# Mutating a minibinder against a Lactobacillaceae N-6 DNA methylase

The surface this binder covered on an N-6 DNA methylase from Lactobacillaceae was a patch of beta strands bordered by loops and helices, with a mix of hydrophobic, polar and charged side chains.

Target sequence: MNSKIALICEGSSEQAIMQVLLEHNALKFSKEDLLEDSIIRCRNGRKFAREYLGKTFDFKVNVCRILDSKVENFKIPKEYVSKVNGAPYNFITSPEIEILYILLHGDYQKYTNKYKSQVKPSEFVRQNYNDVSNVKSYNENYNFWDSHFMQLRKVLVQYKSNTKNSGYCIADLLR

Starting binder, 81 residues: SEEEEESEEEKRRLLREAKRLEDKISSSSSPSDHADALFAFLDFMLAYESGDKDNDKLREGLERLKEKFEEIKRAREERQQ

A model of the two together, with the target as the first chain:
């Protein structure tokens, strides 16, 4: 029996970062492992199931979500449950994926100790750094992280080392 | 204690074997075969990193990973006949 991975990103930043990782062969899987041979943009389990699991195929799907917080209600409807291998796997980068820019600039402790309660990572990046201007743009994230690929791998590992999250994060998918 | 040291050494041995199997699967499997083994490996790693002192979950996780490896190996041999 064959399986595929539904690699689901909730936002443009997540999608861009995961695309860079795929293109650099940095993940434990490749583009050919993916449902539709691509990253999927979706926030809703019913919409995902209707659009992607309603087709006829002979494989099962492992659902992998890349997100910045646990979304309580990504449920696969009962009529589609037979097409997936269990509950979705959630790979979390909290509070926003843009924390990776803060890690890159060496400001993680400063941000978490002093600014976390006041401003989101994306806002902090926009206010404090001039090497990235539109932090939510797919193209800007892609171009930045593609040109900083070695650092991307490093900051993902650093995030895992610093997080108190007991679940999965993107570093767990790295080769 | 001697019992804690033996438990931690077993934990490390289980990790090494799980990683060895994952490496074998990723290097020799078709993409679709690899996906099932990957998630068995991720489940093992989550249990490993949880810090649970009881190694039963790790032993069960490694057994599941070994079963996935053998399934892939048999399926590949059958396709080559």
């Amino acid at each position: 029996m064959n399986s595929k991975i539904a690699l689901i990103c909730e936002g443009s930043s997540e999608q861009a970062i995961m695309q860079v990782l795929l293109e650099h062969n940095a993940l434990k899987f490749s583009k050919e492992d993916l449902l539709e041979d691509s990253i999927i943009r979706c926030r809703n389990g019913r919409k995902f199931a209707r659009e992607y699991l309603g087709k006829t195929f002979d494989f099962k799907v492992n659902v992998c979500r890349i997100l910045d917080s646990k979304v309580e209600n990504f449920k696969i409807p009962k009529e589609y449950v037979s097409k997936v291998n269990g509950a979705p796997y959630n790979f979390i980068t909290s509070p926003e994926i843009e924390i990776l820019y803060i890690l890159l600039h060496g400001d993680y402790q400063k941000y978490t100790n002093k600014y976390k309660s006041q401003v989101k990572p994306s806002e902090f990046v926009r206010q404090n750094y001039n090497d990235v201007s539109n932090v939510k743009s797919y193209n800007e994230n892609y171009n930045f992280w593609d040109s900083h690929f070695m650092q991307l791998r490093k900051v993902l590992v650093q995030y895992k080392s610093n997080t108190k999250n007991s679940g999965y994060c993107i570093a767990d998918l790295l080769r | 204690s001697e019992e804690e040291e033996e438990s931690e050494e077993e934990k490390r041995r289980l990790l090494r074997e799980a990683k060895r199997l994952e490496d074998k699967i990723s290097s020799s499997s078709s993409p679709s075969d690899h996906a099932d083994a990957l998630f068995a490996f991720l489940d093992f790693m989550l249990a490993y990193e949880s810090g649970d002192k009881d190694n039963d979950k790790l032993r069960e996780g490694l057994e599941r990973l070994k079963e996935k490896f053998e399934e892939i190996k048999r399926a590949r041999e059958e396709r080559q006949q």

All structures and outcomes here were computed rather than measured, so they may not reflect real binding. Each mutant was built on the running best and compared with it. Mutated positions always belong to the binder and, unless noted, lay in its second helix.

## Phenylalanine in place of Leu38, leucine in place of Phe39

Leu38 rested against target Lys28 and Phe29, and Phe39 against target Ile5, Asn62, Cys64 and Tyr89. With these mutations, the binder was predicted to grip worse. Phe38 additionally reached target Leu173, but Leu39 lost target Ile5, suggesting that leucine covered the strands less fully.

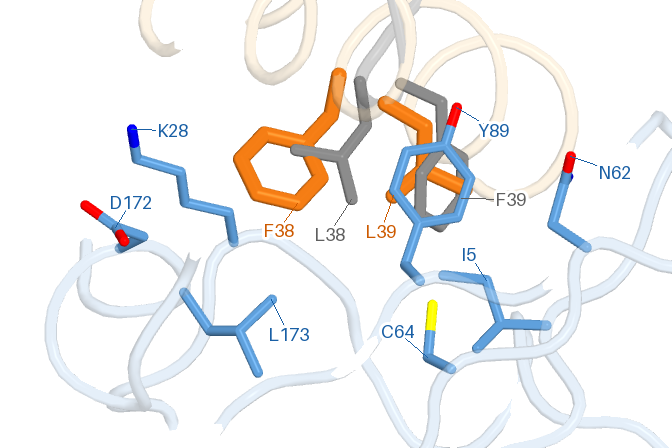
Phe38 and Leu39 near target Ile5, Tyr89 and Leu173, with old side chains gray, new ones orange and target residues blue. These views use one predicted model apiece and draw its polar contacts as dashes; only those that persist from model to model count as bonds in the text.

## Glutamine in place of Asp33, histidine in place of Leu42, isoleucine in place of Leu46

Binder Asp33 grazed target Asn2, while the leucines together covered target Phe91, Gly167, Tyr168 and Asp172. Incorporating these mutations sharply reduced predicted affinity. No reliable pose emerged. Polar histidine may have suited the aromatic patch poorly, but its effect was not isolated.

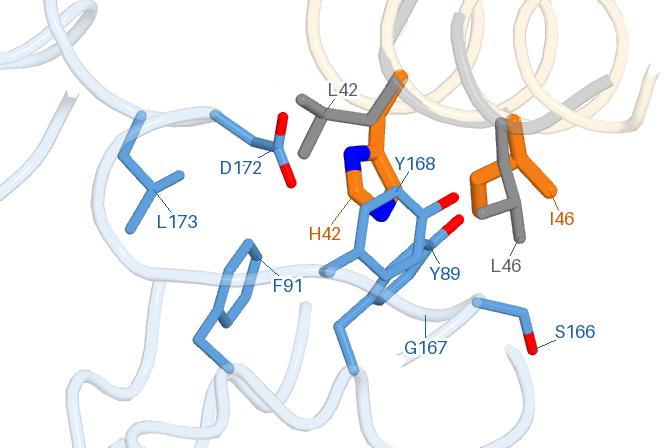
His42 and Ile46, overlaid on the earlier pose, near target Phe91 and Tyr168.

## Valine in place of Pro31, glutamine in place of Ser50

Pro31 lay against target Glu32; Ser50 had no consistent partner. Modeling suggested that the binder gained affinity, making this the running best. Val31 touched target Asp33 as well as Glu32, and Gln50 brushed target Ser166. Either added contact could have helped.

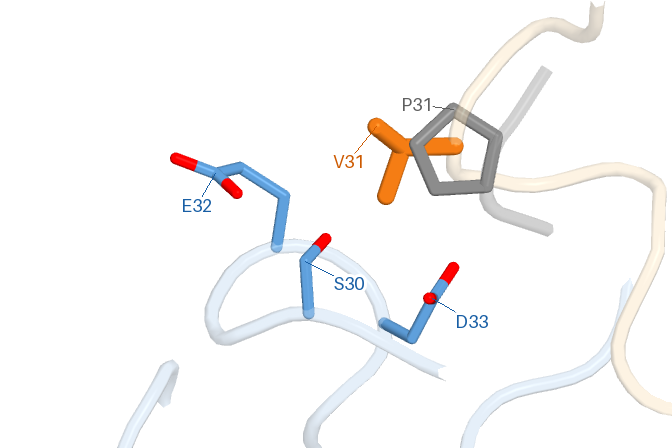
Valine in place of Pro31, beside target Glu32 and Asp33.

## Asparagine in place of Asp36, leucine in place of Asp43

Asp36 hydrogen-bonded to target Ser3, and Asp43 to target Tyr89 and Tyr168. In this mutant, the predicted hold was much weaker, and the binder could not be placed confidently. A leucine side chain cannot hydrogen-bond to tyrosines, which was one plausible cause.

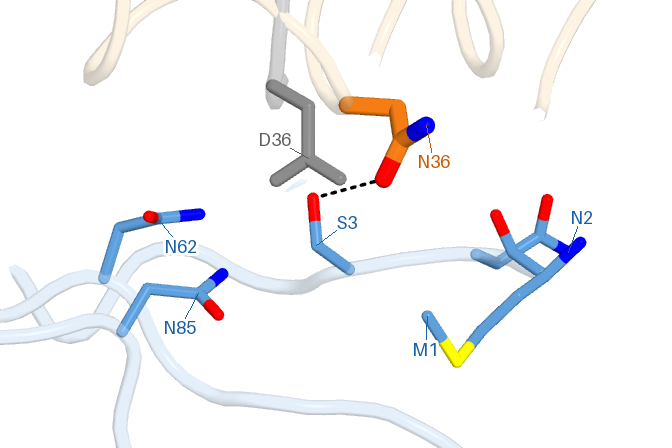
Asparagine in place of Asp36, near target Ser3 and Asn85.

## Glycine in place of Ser32, threonine in place of Ala35

Ser32 skimmed target Asn2, Ser3 and Asp33, and Ala35 sat against target Ile5. The pair made the modelled binder stickier and was carried forward. The Gly32 backbone hydrogen-bonded to target Asp33, while Thr35 bonded to target Ser3 and touched Ile5 and Asp33. Either new bond may have contributed.

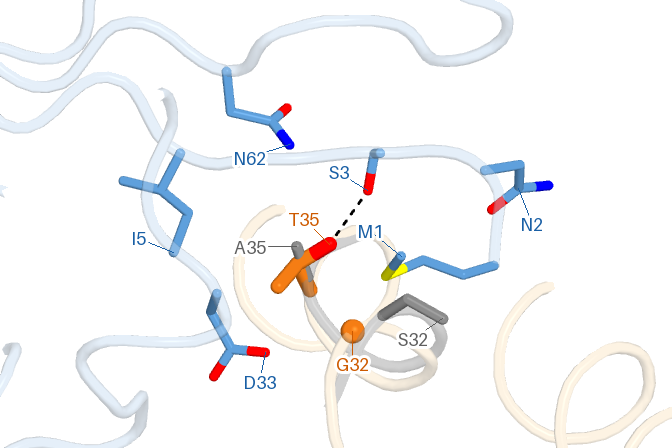
Gly32 and Thr35 beside target Ser3, Ile5 and Asp33.

## Tyrosine in place of Glu22, leucine in place of Asp36

Glu22, in the first helix, formed a salt bridge with target Lys28; Asp36 hydrogen-bonded to target Ser3 and Asn85. With both replaced, the predicted grip was about the same, and the running best stood. Tyr22 leaned on target Lys28, and Leu36 grazed target Met1 and Ser3. Contacts gained nearby may have offset the lost polar ones.

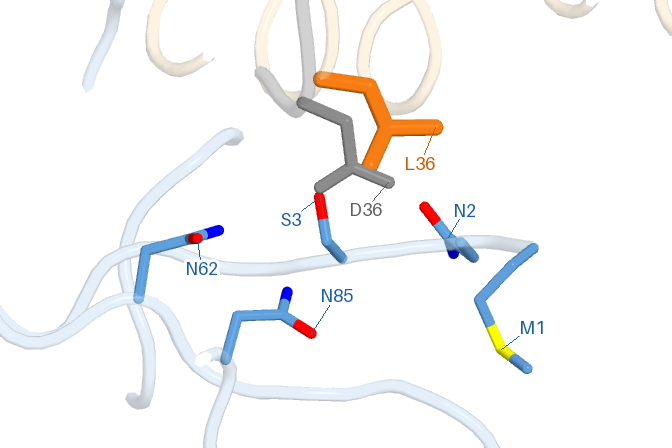
Leucine in place of Asp36, near target Met1 and Ser3.

## Methionine in place of Leu38, serine in place of Phe39, aspartate in place of Glu49

Leu38 touched target Lys28, Phe39 covered the strands, and Glu49 paired with target Lys160. Incorporating the three greatly reduced computed affinity, leaving no trustworthy pose. Trading a large ring for small, polar serine was a likely contributor.

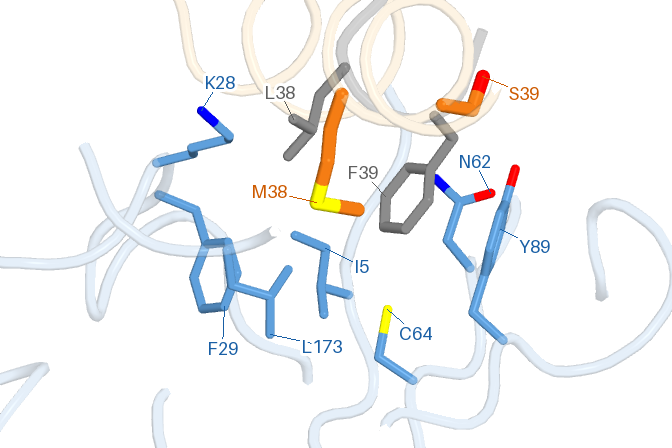
Met38 and Ser39 near target Lys28, Ile5 and Tyr89.

## Serine in place of Asp36, arginine in place of Leu46

Asp36 bonded to target Ser3 and Asn85, and Leu46 lay on target Gly167 and Tyr168. Modeling suggested a large loss of affinity. The binder shifted, with Arg46 against target Ala87 and Tyr89, Ser36 unpartnered, and polar links to target Tyr168 and Lys160 broken. The long, charged arginine probably fitted leucine's site badly.

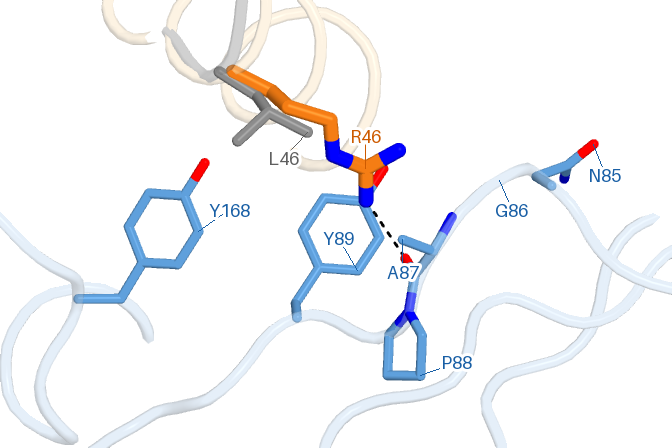
Arginine in place of Leu46 near target Ala87 and Tyr89, with the old binder overlaid on the new pose.

## Tyrosine in place of Phe39, leucine in place of Gln50

Phe39 sat among target Ile5, Asn62, Cys64 and Tyr89, whereas Gln50 only brushed target Ser166. This mutant's predicted hold was far weaker, with no dependable pose. The ring's site may not have accommodated an extra hydroxyl, though Leu50 could share the blame.

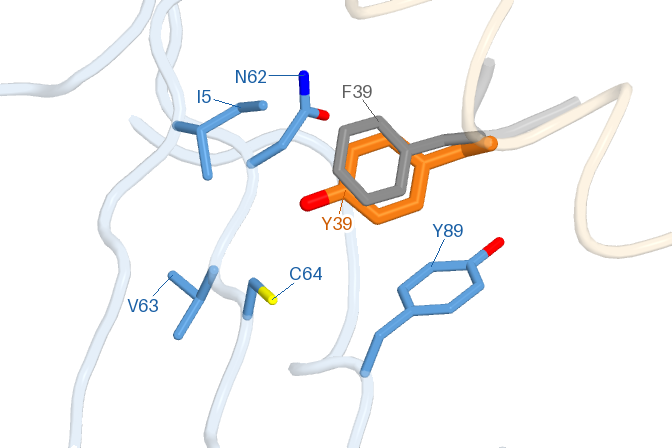
Tyrosine in place of Phe39, near target Asn62, Cys64 and Tyr89.

## Valine in place of Phe39 and of Leu46, aspartate in place of Glu49

The old residues contacted the target's strands, its Tyr168 loop and its Lys160, respectively. These mutations left the modelled binder far less sticky and its placement uncertain. All three shortened a side chain, so lost reach was a reasonable explanation.

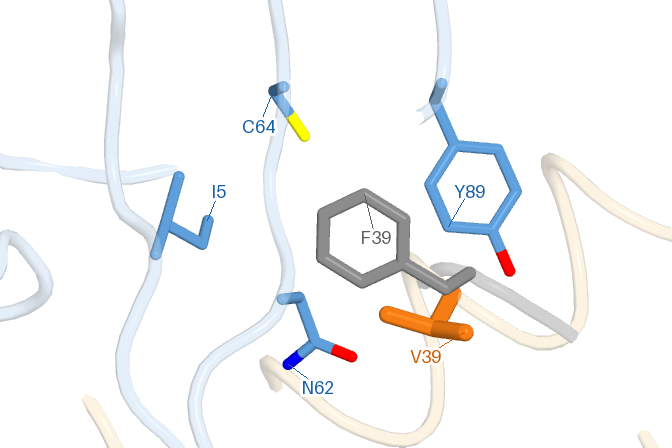
Valine in place of Phe39, near target Ile5, Cys64 and Tyr89.

## Arginine in place of His34, leucine in place of Ala47, isoleucine in place of Glu49

His34 grazed target Lys28 and Asp33, and Ala47 made no lasting contact. Glu49 paired with target Lys160 but sat near the similarly charged target Asp172. With these mutations, the binder was predicted to grip better and became the running best.

Arg34 formed salt bridges with target Glu32 and Asp33, Ile49 settled on target Ser166, Gly167 and Tyr168, and Leu47 stayed unengaged. Better charge matching and added loop packing could both have helped.

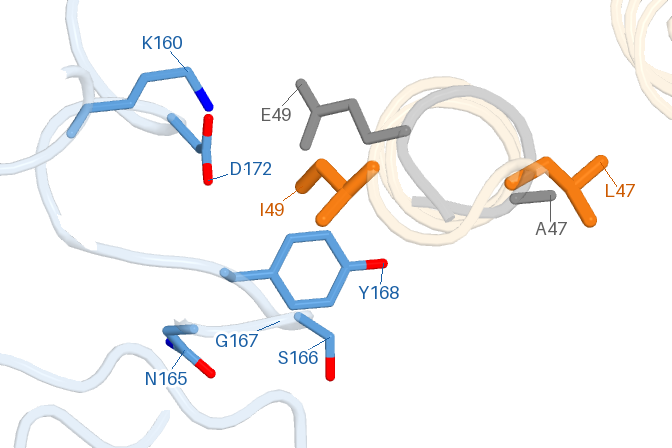
Leu47 and Ile49 with target Lys160, Ser166, Tyr168 and Asp172.

## Glycine in place of Thr35, tyrosine in place of Phe41

Thr35 rested on target Ser3, Lys4 and Ile5; Phe41 skimmed target Lys28. Incorporating the pair left predicted affinity about level, and it was not kept. Gly35 only grazed target Ser3 and Asn62, and Tyr41 behaved like phenylalanine, so threonine's packing seemed dispensable.

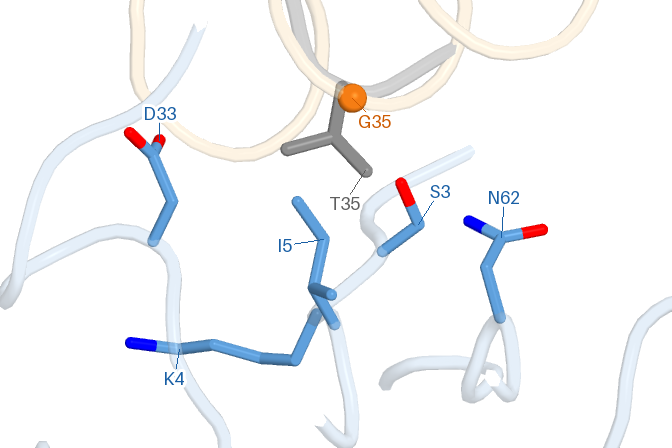
Glycine in place of Thr35, near target Ser3, Lys4 and Ile5.

## Serine in place of Val31, tyrosine in place of Phe41

Val31 touched target Glu32 and Asp33, and Phe41 skimmed target Lys28. Modeling suggested a gain in affinity, and both mutations were kept. Ser31 hydrogen-bonded to target Asp33, while Tyr41 added no contact. A small polar residue beside the acidic pair was the likelier source of the gain.

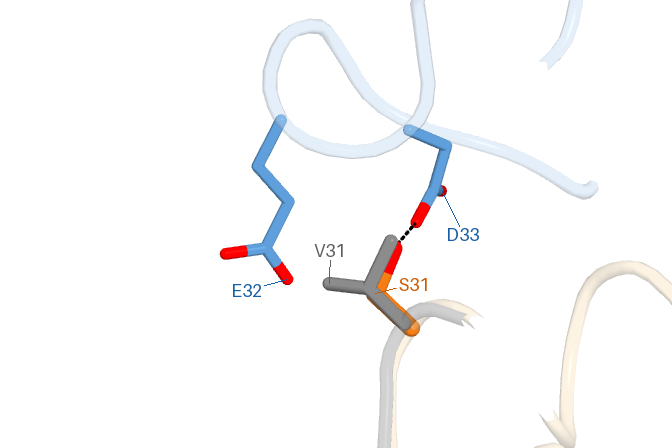
Serine in place of Val31, beside target Glu32 and Asp33.

## Lysine in place of Thr35, tryptophan in place of Phe39

Thr35 lay against target Ser3 and Ile5, next to Phe39 on the strands. In this mutant, the computed hold was much weaker. Lys35 paired with target Asp33, and Trp39 kept the ring's contacts and hydrogen-bonded to target Asn62. However, the binder moved and its Arg34 lost both salt bridges, perhaps because of the added bulk.

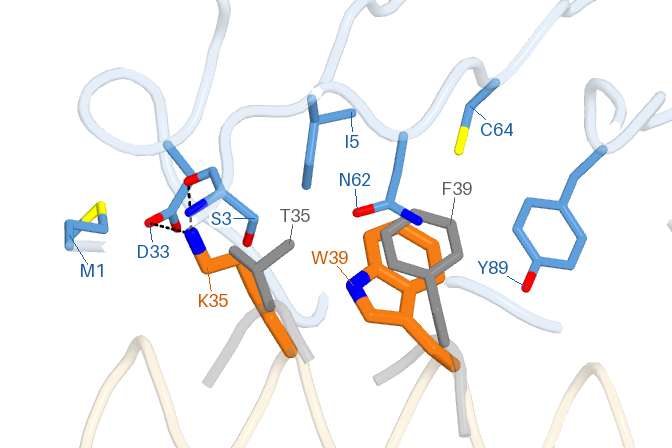
Lys35 and Trp39 near target Ser3, Asp33 and Asn62.

## Threonine in place of Ser31, valine in place of Met45

Ser31 bonded to target Asp33, and Met45 leaned on target Tyr168. The mutations made the modelled binder neither more nor less sticky and were dropped. Both new residues touched the same partners, though Thr31 lacked the hydrogen bond, suggesting that the bond itself was not essential.

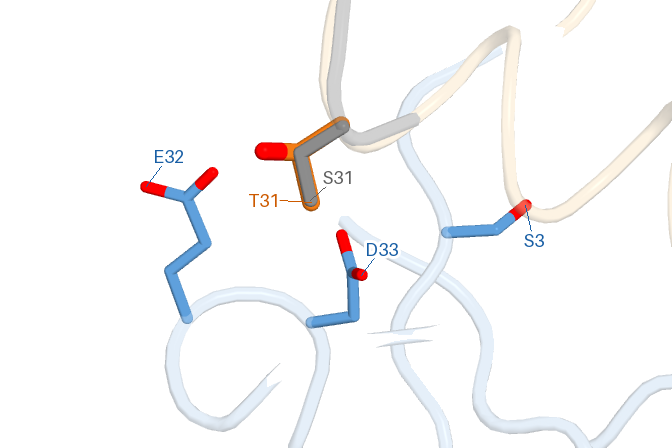
Threonine in place of Ser31, beside target Glu32 and Asp33.

## Leucine in place of Ser26, glutamate in place of Asp36

Ser26, in the first helix, had no regular partner; Asp36 bonded to target Ser3. With these mutations, the predicted grip was worse. Glu36 made no stable contact, and Leu26 pressed on target Lys28, which lost its salt bridge to binder Asp23. That trade may have been unfavorable.

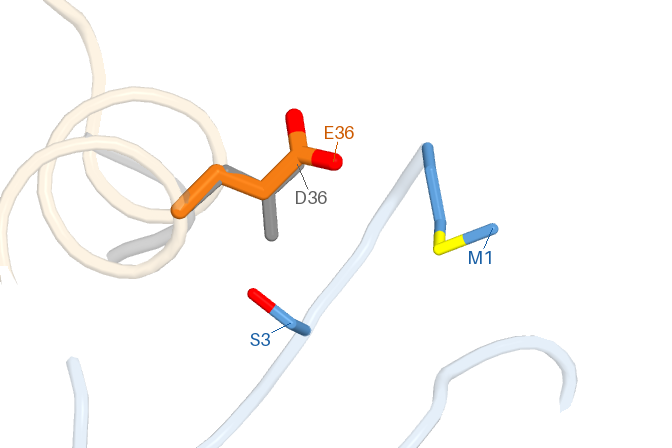
Glutamate in place of Asp36, near target Met1 and Ser3.

## Arginine in place of Glu9, glutamate in place of Asp36

Glu9, in the first helix, did not engage the target; Asp36 again bonded to target Ser3. Incorporating this pair did not appreciably alter predicted affinity, so the running best stood. Arg9 found no partner, and Glu36 brushed target Met1 and Ser3. Glutamate thus looked tolerable, pointing toward Leu26 in the previous loss.

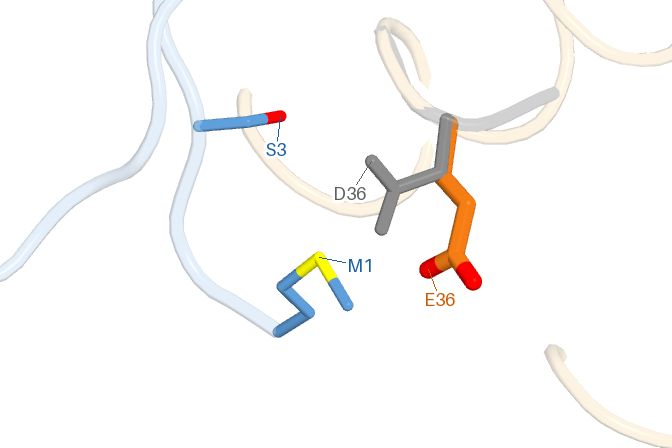
Glutamate in place of Asp36, with target Met1 and Ser3.

## The overall best design

The best design carried Ser31, Gly32, Arg34, Thr35, Tyr41, Leu47, Ile49 and Gln50. It was predicted to bind far better than the start, with a confidently modelled interface.

Final sequence: SEEEEESEEEKRRLLREAKRLEDKISSSSSSGDRTDALFAYLDFMLLYIQGDKDNDKLREGLERLKEKFEEIKRAREERQQ

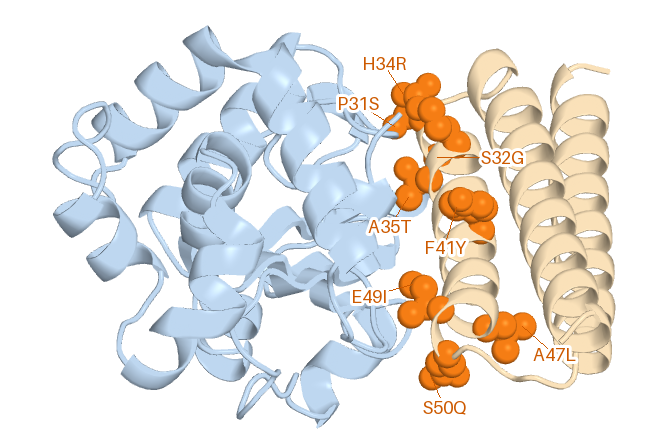
The final complex, with the target pale blue, the binder pale orange and mutated side chains as orange spheres.

## What this target wants from a binder

The predictions favored a helix with phenylalanine at 39 on the target's strands, leucines at 42 and 46 against target Tyr168, and Asp43 bonding to target Tyr89. Every mutant that altered these fared worse, although each carried other mutations too.

Around that core, they favored arginine at 34 and a small hydroxyl-bearing residue at 31 facing target Glu32 and Asp33, a hydrophobic residue at 49, and acidic first-helix residues near target Lys28. Positions 35, 36 and 45 were more forgiving. They argued against shrinking or enlarging Phe39, placing polar or charged residues at 42 or 46, and adding bulk at 35 and 39 together.